The target is the large ribosomal subunit protein eL31 from Nitrososphaerota. Its binding site is a mostly helical surface with adjoining loops, where nonpolar side chains lie among charged ones.

Target sequence: MSQLRKEVTLNLREAYEAPKLRRAKRALNIIREKAARIAKTERVKISEELARFIFSRSIERPPRKVTVVVEKDEEGEAIVSLGGEVAAEQGADQ

Starting minibinder, 92 residues: SEAEREYRRGMREANNLYRVSYRNLQKDPDDESLQSMVEVAKAMRAEDLAAKAGDPEEHRKAGKKVGRLLRRLVRLVAEEDRAERAAKRKQQ

Co-folded model of the target and the binder:
Amino acid sequence: MSQLRKEVTLNLREAYEAPKLRRAKRALNIIREKAARIAKTERVKISEELARFIFSRSIERPPRKVTVVVEKDEEGEAIVSLGGEVAAEQGADQ
Amino acid sequence: SEAEREYRRGMREANNLYRVSYRNLQKDPDDESLQSMVEVAKAMRAEDLAAKAGDPEEHRKAGKKVGRLLRRLVRLVAEEDRAERAAKRKQQ
């Protein structure tokens, strides 16, 4: 079927142009914008795991890069989740 | 054990989110996304405690609440971004 699945490392350094309180929020918005370009859709859903990662560990100092998986469902909605280095060690949590 | 390490990690993450978001909320008490972050942290702590206590019904309920609150937080952040961009255009 029409299955887009792409693992990509996104540069989030632009988030640091924002004040500390807004950096995690800016990082999330950068992820949304870049994923929208990759999936060629404005409908982008951030997975709960990715949101939890961005907000719980790094609210004032988000990661400068994040590896994500961008997938597109049959309805054309993009889903962005953690991938690559963060998840690769275990293939997910045990 | 792995379960114990995962519990400690989850509690550290929830406590960190709580501490930072609560501190910053005192500086900007009307910020809805910061308010939501505090609620997410509380729900994450409840989820971890229910899992450790071996209470599957409470664990399931707490997990659903964490998910709901995270989805809300993501929506609030997107709405704030949209509103800020619209406001900048009017000033120019």
């Amino acid at each position: 079927m029409s299955q887009l699945r792409k693992e990509v490392t996104l540069n989030l350094r632009e988030a640091y142009e924002a004040p500390k309180l807004r950096r995690a929020k800016r990082a999330l918005n950068i992820i949304r914008e870049k994923a929208a370009r990759i999936a060629k859709t404005e409908r982008v859903k951030i997975s709960e795991e990715l949101a939890r990662f961005i907000f719980s560990r790094s609210i004032e100092r988000p990661p400068r890069k994040v590896t994500v998986v961008v997938e597109k469902d049959e309805e054309g909605e993009a889903i962005v989740s953690l991938g690559g280095e963060v998840a690769a060690e275990q293939g997910a949590d045990q | 054990s792995e379960a114990e390490r995962e519990y400690r990690r989850g509690m550290r993450e929830a406590n960190n989110l709580y501490r930072v978001s609560y501190r910053n909320l005192q500086k900007d008490p009307d910020d809805e996304s910061l308010q939501s972050m505090v609620e997410v942290a509380k729900a994450m702590r409840a989820e971890d405690l229910a899992a450790k206590a071996g209470d599957p019904e409470e664990h399931r309920k707490a997990g659903k609440k964490v998910g709901r609150l995270l989805r809300r937080l993501v929506r609030l952040v997107a709405e704030e971004d949209r509103a800020e961009r619209a406001a900048k255009r009017k000033q120019q």

At the start, the binder's three helices cover the target's nonpolar L21, L28, I46, F55 and I59, and form salt bridges with its R22, K25, E48 and R52. Each trial mutates the parent, meaning the best design so far. All structures are modeled, and every verdict on binding is a prediction drawn from them, not a measurement.

Trial 1. What does L17V/D81K do to the starting design?

Prediction: The pair is disfavored by the calculation. In binder helix 1, V17 keeps leucine's contact with target I59 and adds S56. In helix 3, K81 lies against target N29, as the aspartate did. These contacts do not explain the setback, and the parent stays.

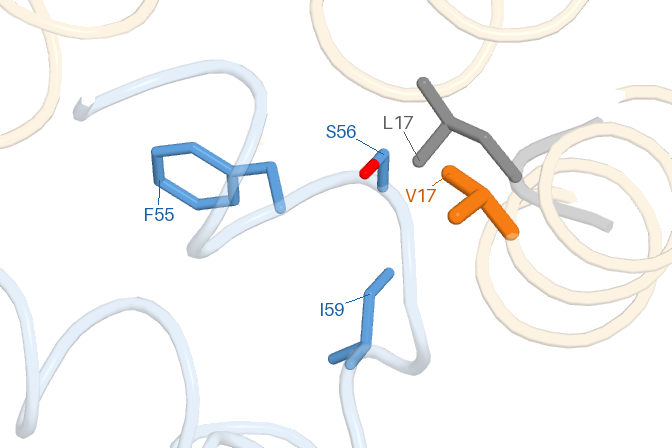
L17V near target F55, S56 and I59, with the old side chain gray, the new one orange and target residues blue. Each close-up shows one of several predicted models, with close polar atoms joined by dashes; the description keeps to bonds found in a majority of the models.

Trial 2. How does N24A/D81R compare with the parent?

Prediction: The calculation favors it, and both mutations are carried forward. Binder A24, in helix 1, still touches target L21. R81 keeps the contact with target N29 and gains a salt bridge to E33, although it also approaches the positive R26. Arginine's long reach to an acid plausibly helps, but its effect is not separated from the alanine's.

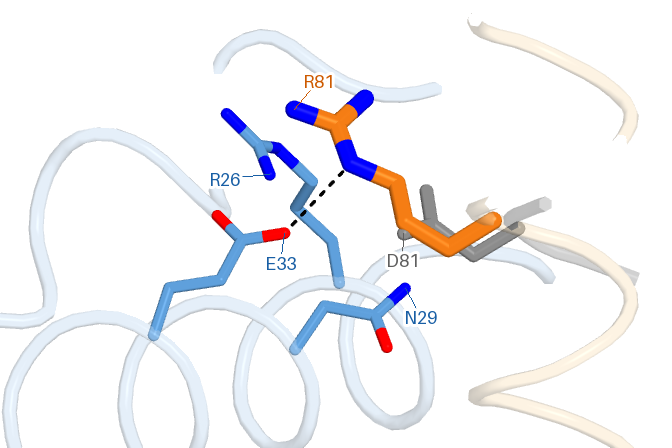
D81R with target R26, N29 and E33.

Trial 3. What follows from E13R/V20Y/S36V/A78E?

Prediction: This set is favored and becomes the parent. In helix 1, V20 touched only target E60, whereas Y20 lies against target L21, A24, I59 and E60 and hydrogen-bonds to the backbone of K20, L21 and A24. Binder R13 sits more firmly on target S56 and R57 than glutamate did, despite sharing R57's charge. V36, in helix 2, makes no lasting contact, and E78, in helix 3, meets target R32 as alanine did. Tyrosine, with its broad ring and polar tip, is the likeliest contributor, though this trial does not isolate it.

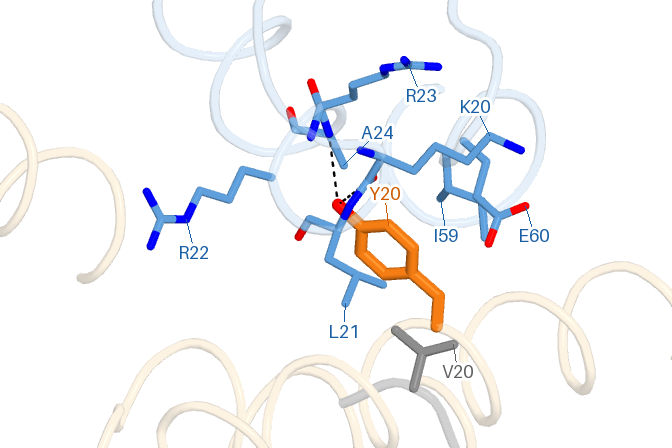
V20Y among target K20, L21, A24, I59 and E60.

Trial 4. How does the design fare with L17F/M44Q?

Prediction: It is strongly disfavored by the calculation. F17 contacts target F55 and I59, as leucine did. In helix 2, M44 rested on target S56, but Q44 only grazes R52, F55 and S56. Binder R13 also loses target S56, while binder V66 gains R52. Looser packing around S56 may be the cost, or the larger ring may fit poorly.

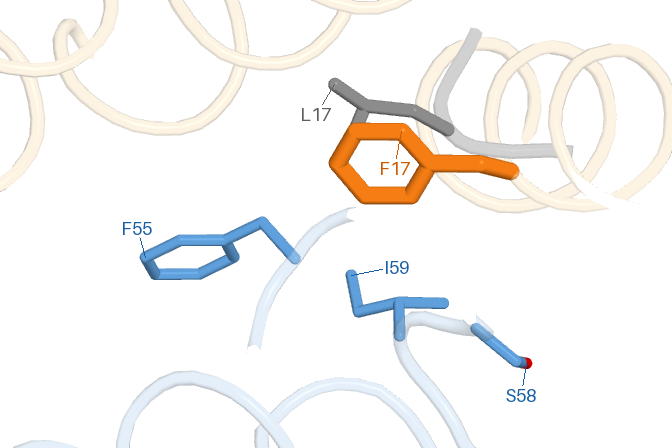
L17F beside target F55, S58 and I59.

Trial 5. What is the effect of L17A/R82D?

Prediction: The calculation strongly disfavors the pair. A17 gives up target I59 and only brushes F55, and binder R13 loses S56 and R57. In helix 3, R82 hardly reached target E42, whereas D82 forms a salt bridge with R32. That bridge and some new packing elsewhere apparently cannot replace what is lost along helix 1.

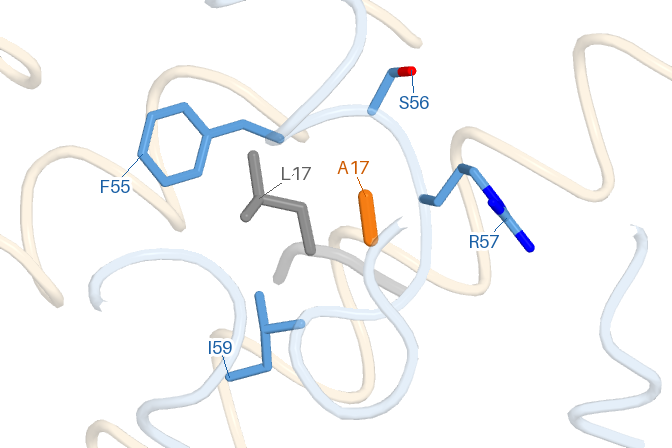
L17A with target F55, S56, R57 and I59.

Trial 6. Where does R13Y/E47D/E78L/E80L leave the design?

Prediction: Strongly disfavored. In the parent, binder R13 meets target S56 and R57, and E78 meets target R32, while E47 (helix 2) and E80 (helix 3) pair with target R52 and K25, respectively. Shortening one of these bridging acids and removing the other could weaken both pairings. The variant cannot be placed reliably on the target, however, so its contacts are unknown.

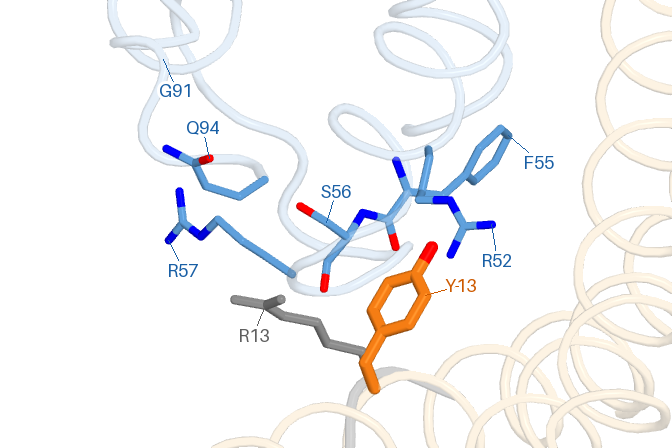
R13Y with nearby target residues, including R52, F55, S56 and R57.

Trial 7. Does G10V/A24N help or hurt?

Prediction: These helix 1 mutations are strongly disfavored. Binder position 10 has no stable target contact before or after, and N24 touches target L21 as alanine did. The only other change is that binder R13 no longer holds its charge near target R57. The contacts offer no good account of so large a drop.

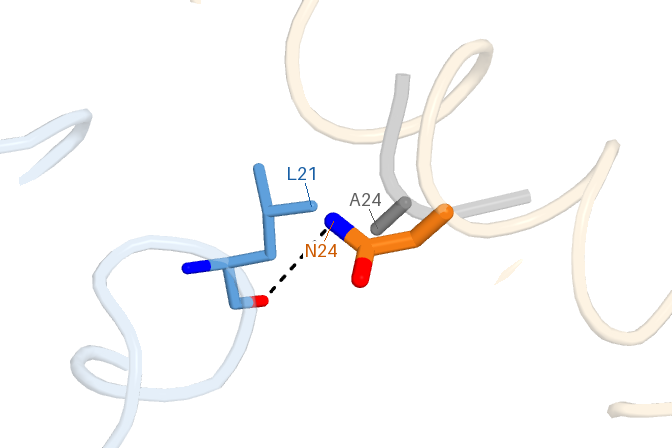
A24N next to target L21.

Trial 8. What happens with R13E/H59A/V77L/R81E?

Prediction: The calculation strongly disfavors this combination. Its bound arrangement is too uncertain to read, leaving only the parent's contacts as clues. There, R13 lies on target S56 and R57. In helix 3, H59 has no regular partner, V77 fits against target K25 and L28, and R81 pairs with target E33. An acid at 81 could turn that attraction into repulsion, though any of the mutations may contribute.

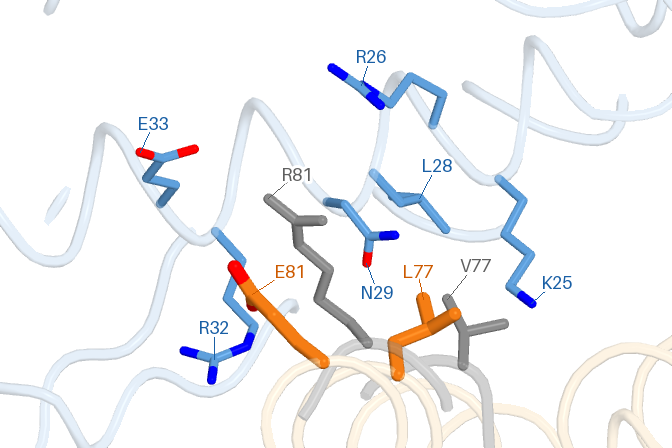
V77L and R81E with target K25, R26, L28, N29, R32 and E33.

Trial 9. How does L34Y/M44K/V74A/E80Y fare?

Prediction: It is strongly disfavored, and no trustworthy placement emerges. In the parent, L34 of helix 2 skims target K25, M44 rests on target S56, V74 of helix 3 covers target L28 and I46, and E80 bridges to target K25. Alanine would offer less nonpolar surface and tyrosine cannot supply the acid's charge, but these explanations remain conjecture.

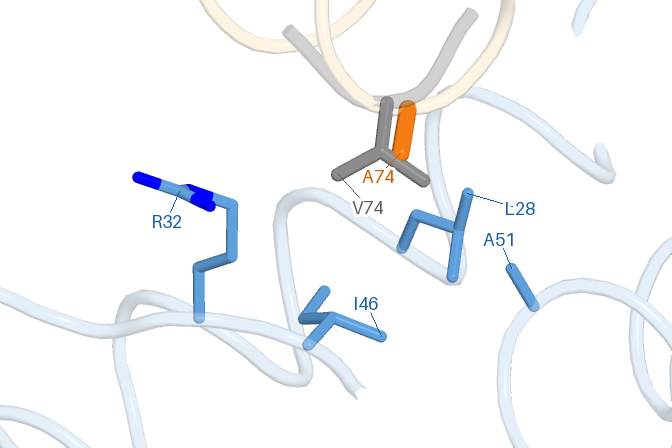
V74A with target L28, R32, I46 and A51.

Trial 10. What does R13E/Y20I do to the parent?

Prediction: The calculation disfavors the change. I20 retains target I59 and E60, but loses the backbone hydrogen bonds and the packing against target L21 and A24. Binder E13 keeps target S56 and loses R57, forming no salt bridge despite the opposite charge. Isoleucine probably lacks the length and hydroxyl needed to span this site.

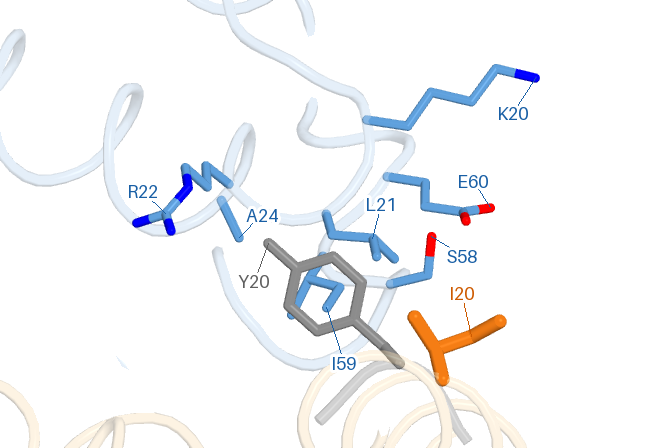
Y20I among target K20, L21, A24, I59 and E60.

Trial 11. What comes of A24T/E47M?

Prediction: This pair is strongly disfavored by the calculation. The branched T24 makes only slight contact with target L21, where alanine sat closely. Neutral M47 loses the salt bridge to target R52 and scarcely reaches it. Either loss could matter, and a new contact between binder M37 and target I59 does not rescue the design.

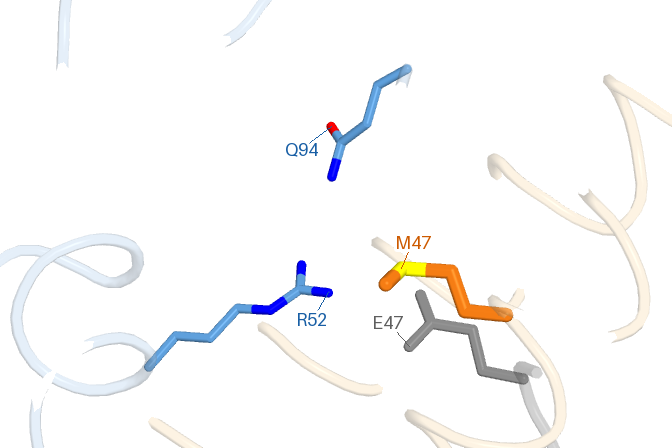
E47M with target R52 and Q94.

Trial 12. How does R23E/L70I/L73F/R81E compare?

Prediction: The variant is strongly disfavored. In helix 1, binder R23 touched target L21 and paired with E60, while E23 does neither. E81 puts a negative charge beside target E33, replacing a salt bridge. In helix 3, I70 keeps target R52 and F55 but loses A51, and F73 adds target K25 and L28 to its F55 contact. Binder R13, M44 and V74 also lose packing. The charge reversals are plausible causes, though neither is tested alone.

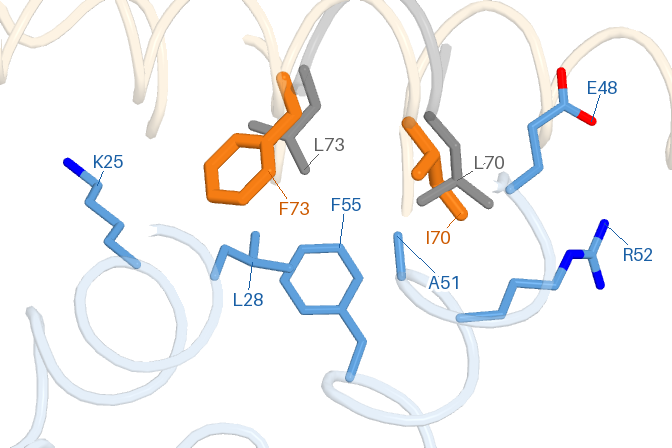
L70I and L73F with target K25, L28, E48, A51, R52 and F55.

Trial 13. What is the effect of V38L/D48A?

Prediction: The pair is favored by the calculation and joins the parent. Neither of these helix 2 positions makes a persistent target contact, before or after, so direct contacts do not explain the gain. Leucine and alanine generally suit helices better than valine and aspartate, and they might steady the helix that presents binder M37, M44 and E47.

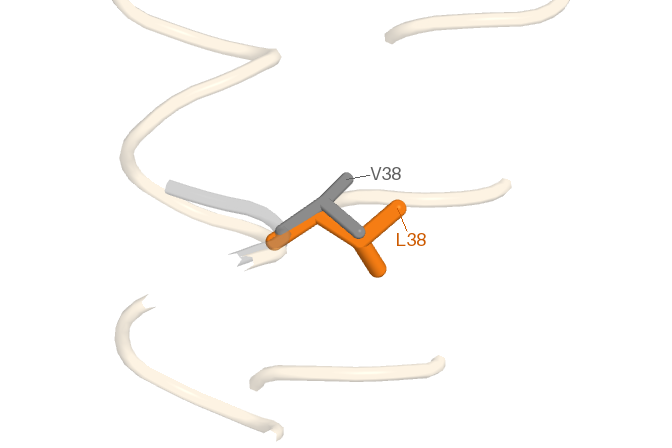
V38L, with no target residue close enough to be drawn.

Trial 14. Does Y20S/V66D help or hurt?

Prediction: The calculation strongly disfavors it. S20 keeps only target I59, losing tyrosine's other packing and its hydrogen bonds to the backbone of target K20 and L21. Serine has a hydroxyl, but presumably cannot carry it far enough. In helix 3, D66 turns a glancing contact with target R52 into a salt bridge. Binder R23 and M37 also gain contacts, while R13, L17 and L34 lose some.

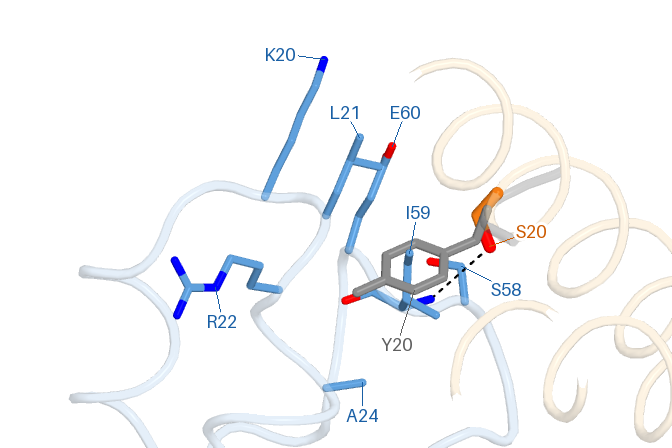
Y20S with target K20, L21, A24, I59 and E60.

Trial 15. What follows from L17M/R23Y/L73F/R81F?

Prediction: Together they are strongly disfavored. M17 holds target F55 but loses I59, and binder Y23 leaves target L21. F73 adds target L28, while F81 lies along target K25, R26 and N29 without the bridge to E33. Binder R13 also loses target R57, and Y20 its hydrogen bond to target K20. Extra aromatic packing seems a poor trade for these interactions.

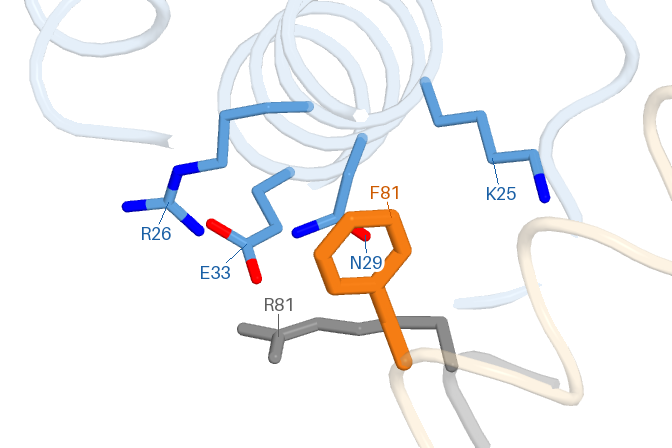
R81F with target K25, R26, N29 and E33.

Trial 16. How does the design respond to Y20L/M44R/E78F/R85Q?

Prediction: The result is strongly disfavored by the calculation. L20 touches target S58 and I59 but makes none of tyrosine's hydrogen bonds. R44 exchanges packing on target S56 for a position near the like-charged R52. In helix 3, Q85 loses arginine's salt bridge to target E33. F78 spreads beyond target R32 onto L28, N29 and I46, but binder L17 and K27 lose their packing. The combined losses appear to outweigh the gains.

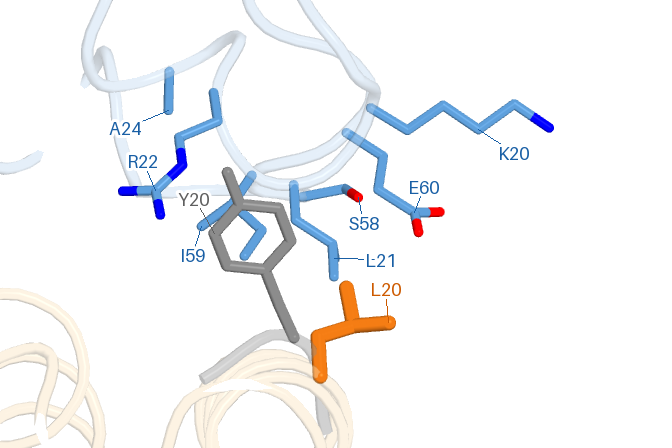
Y20L near target K20, L21, S58, I59 and E60.

Trial 17. What happens with V66I/R81K?

Prediction: The calculation disfavors these mutations. I66, like valine, only grazes target R52. K81 keeps target N29 but loses the bridge to E33 and sits near the positive R26, while binder L17 and L70 lose target F55. Lysine also made no bridge in trial 1, which suggests that arginine's reach and shape matter beyond its charge.

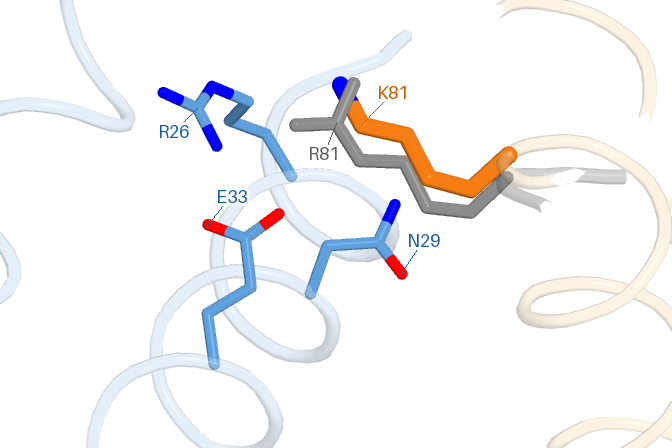
R81K with target R26, N29 and E33.

Trial 18. What does E47P/L73Y do?

Prediction: It is strongly disfavored. P47 loses the salt bridge to target R52, and proline, lacking a backbone amide hydrogen, may also distort helix 2. Y73 keeps target F55 and adds L28. Elsewhere, binder R13 trades target R57 for a hydrogen bond to the S56 backbone, binder R23 pairs with target E60, and L17 loses target F55. Proline is the likelier culprit, though it is not isolated.

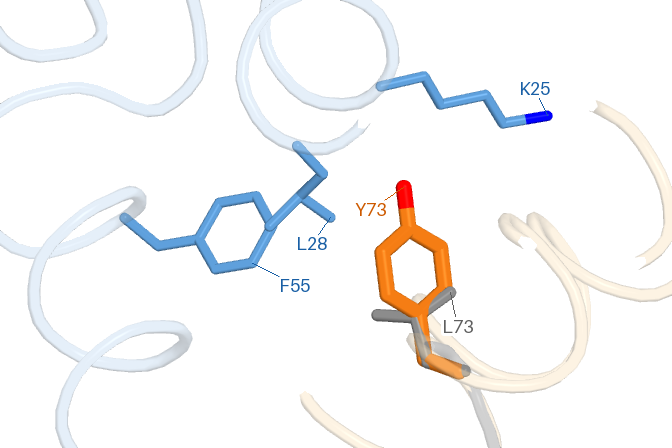
L73Y with target K25, L28 and F55.

The best design is the one from trial 13, carrying E13R/V20Y/N24A/S36V/V38L/D48A/A78E/D81R. The calculation strongly favors it over the start, and its interface is modeled with confidence.

Final sequence: SEAEREYRRGMRRANNLYRYSYRALQKDPDDESLQVMLEVAKAMRAEALAAKAGDPEEHRKAGKKVGRLLRRLVRLVEEERRAERAAKRKQQ

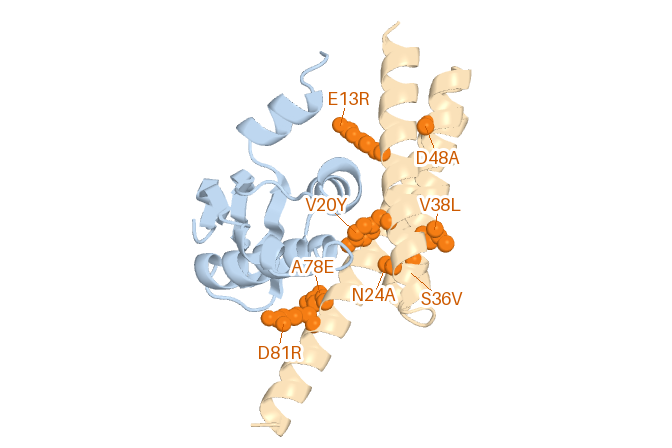
The final complex, with the target pale blue, the binder pale orange and side chains that differ from the start as orange spheres.

What does this target want from a binder? Because mutations always came in groups, preferences at single positions are inferences. On helix 1, the predictions favor tyrosine at 20, spanning target L21 and I59 while hydrogen-bonding to the loop backbone. They also favor leucine at 17 against target F55 and I59, alanine at 24 beside target L21, and arginine at 13 along target S56 and R57. The favored designs keep nonpolar M37, L70 and L73 on target F55, M44 on target S56, and V74 and V77 on target L28.

Around that core, the predictions favor matched charges: binder E47 with target R52, E80 with target K25, and R81 and R85 with target E33. Away from the interface, binder L38 and A48 are favored as a pair. The changes to avoid, judging by the disfavored variants, are replacing binder Y20 or L17, putting polar residues at 44 or aromatic rings at 73, and giving up E47 or R81, even for a residue of the same charge.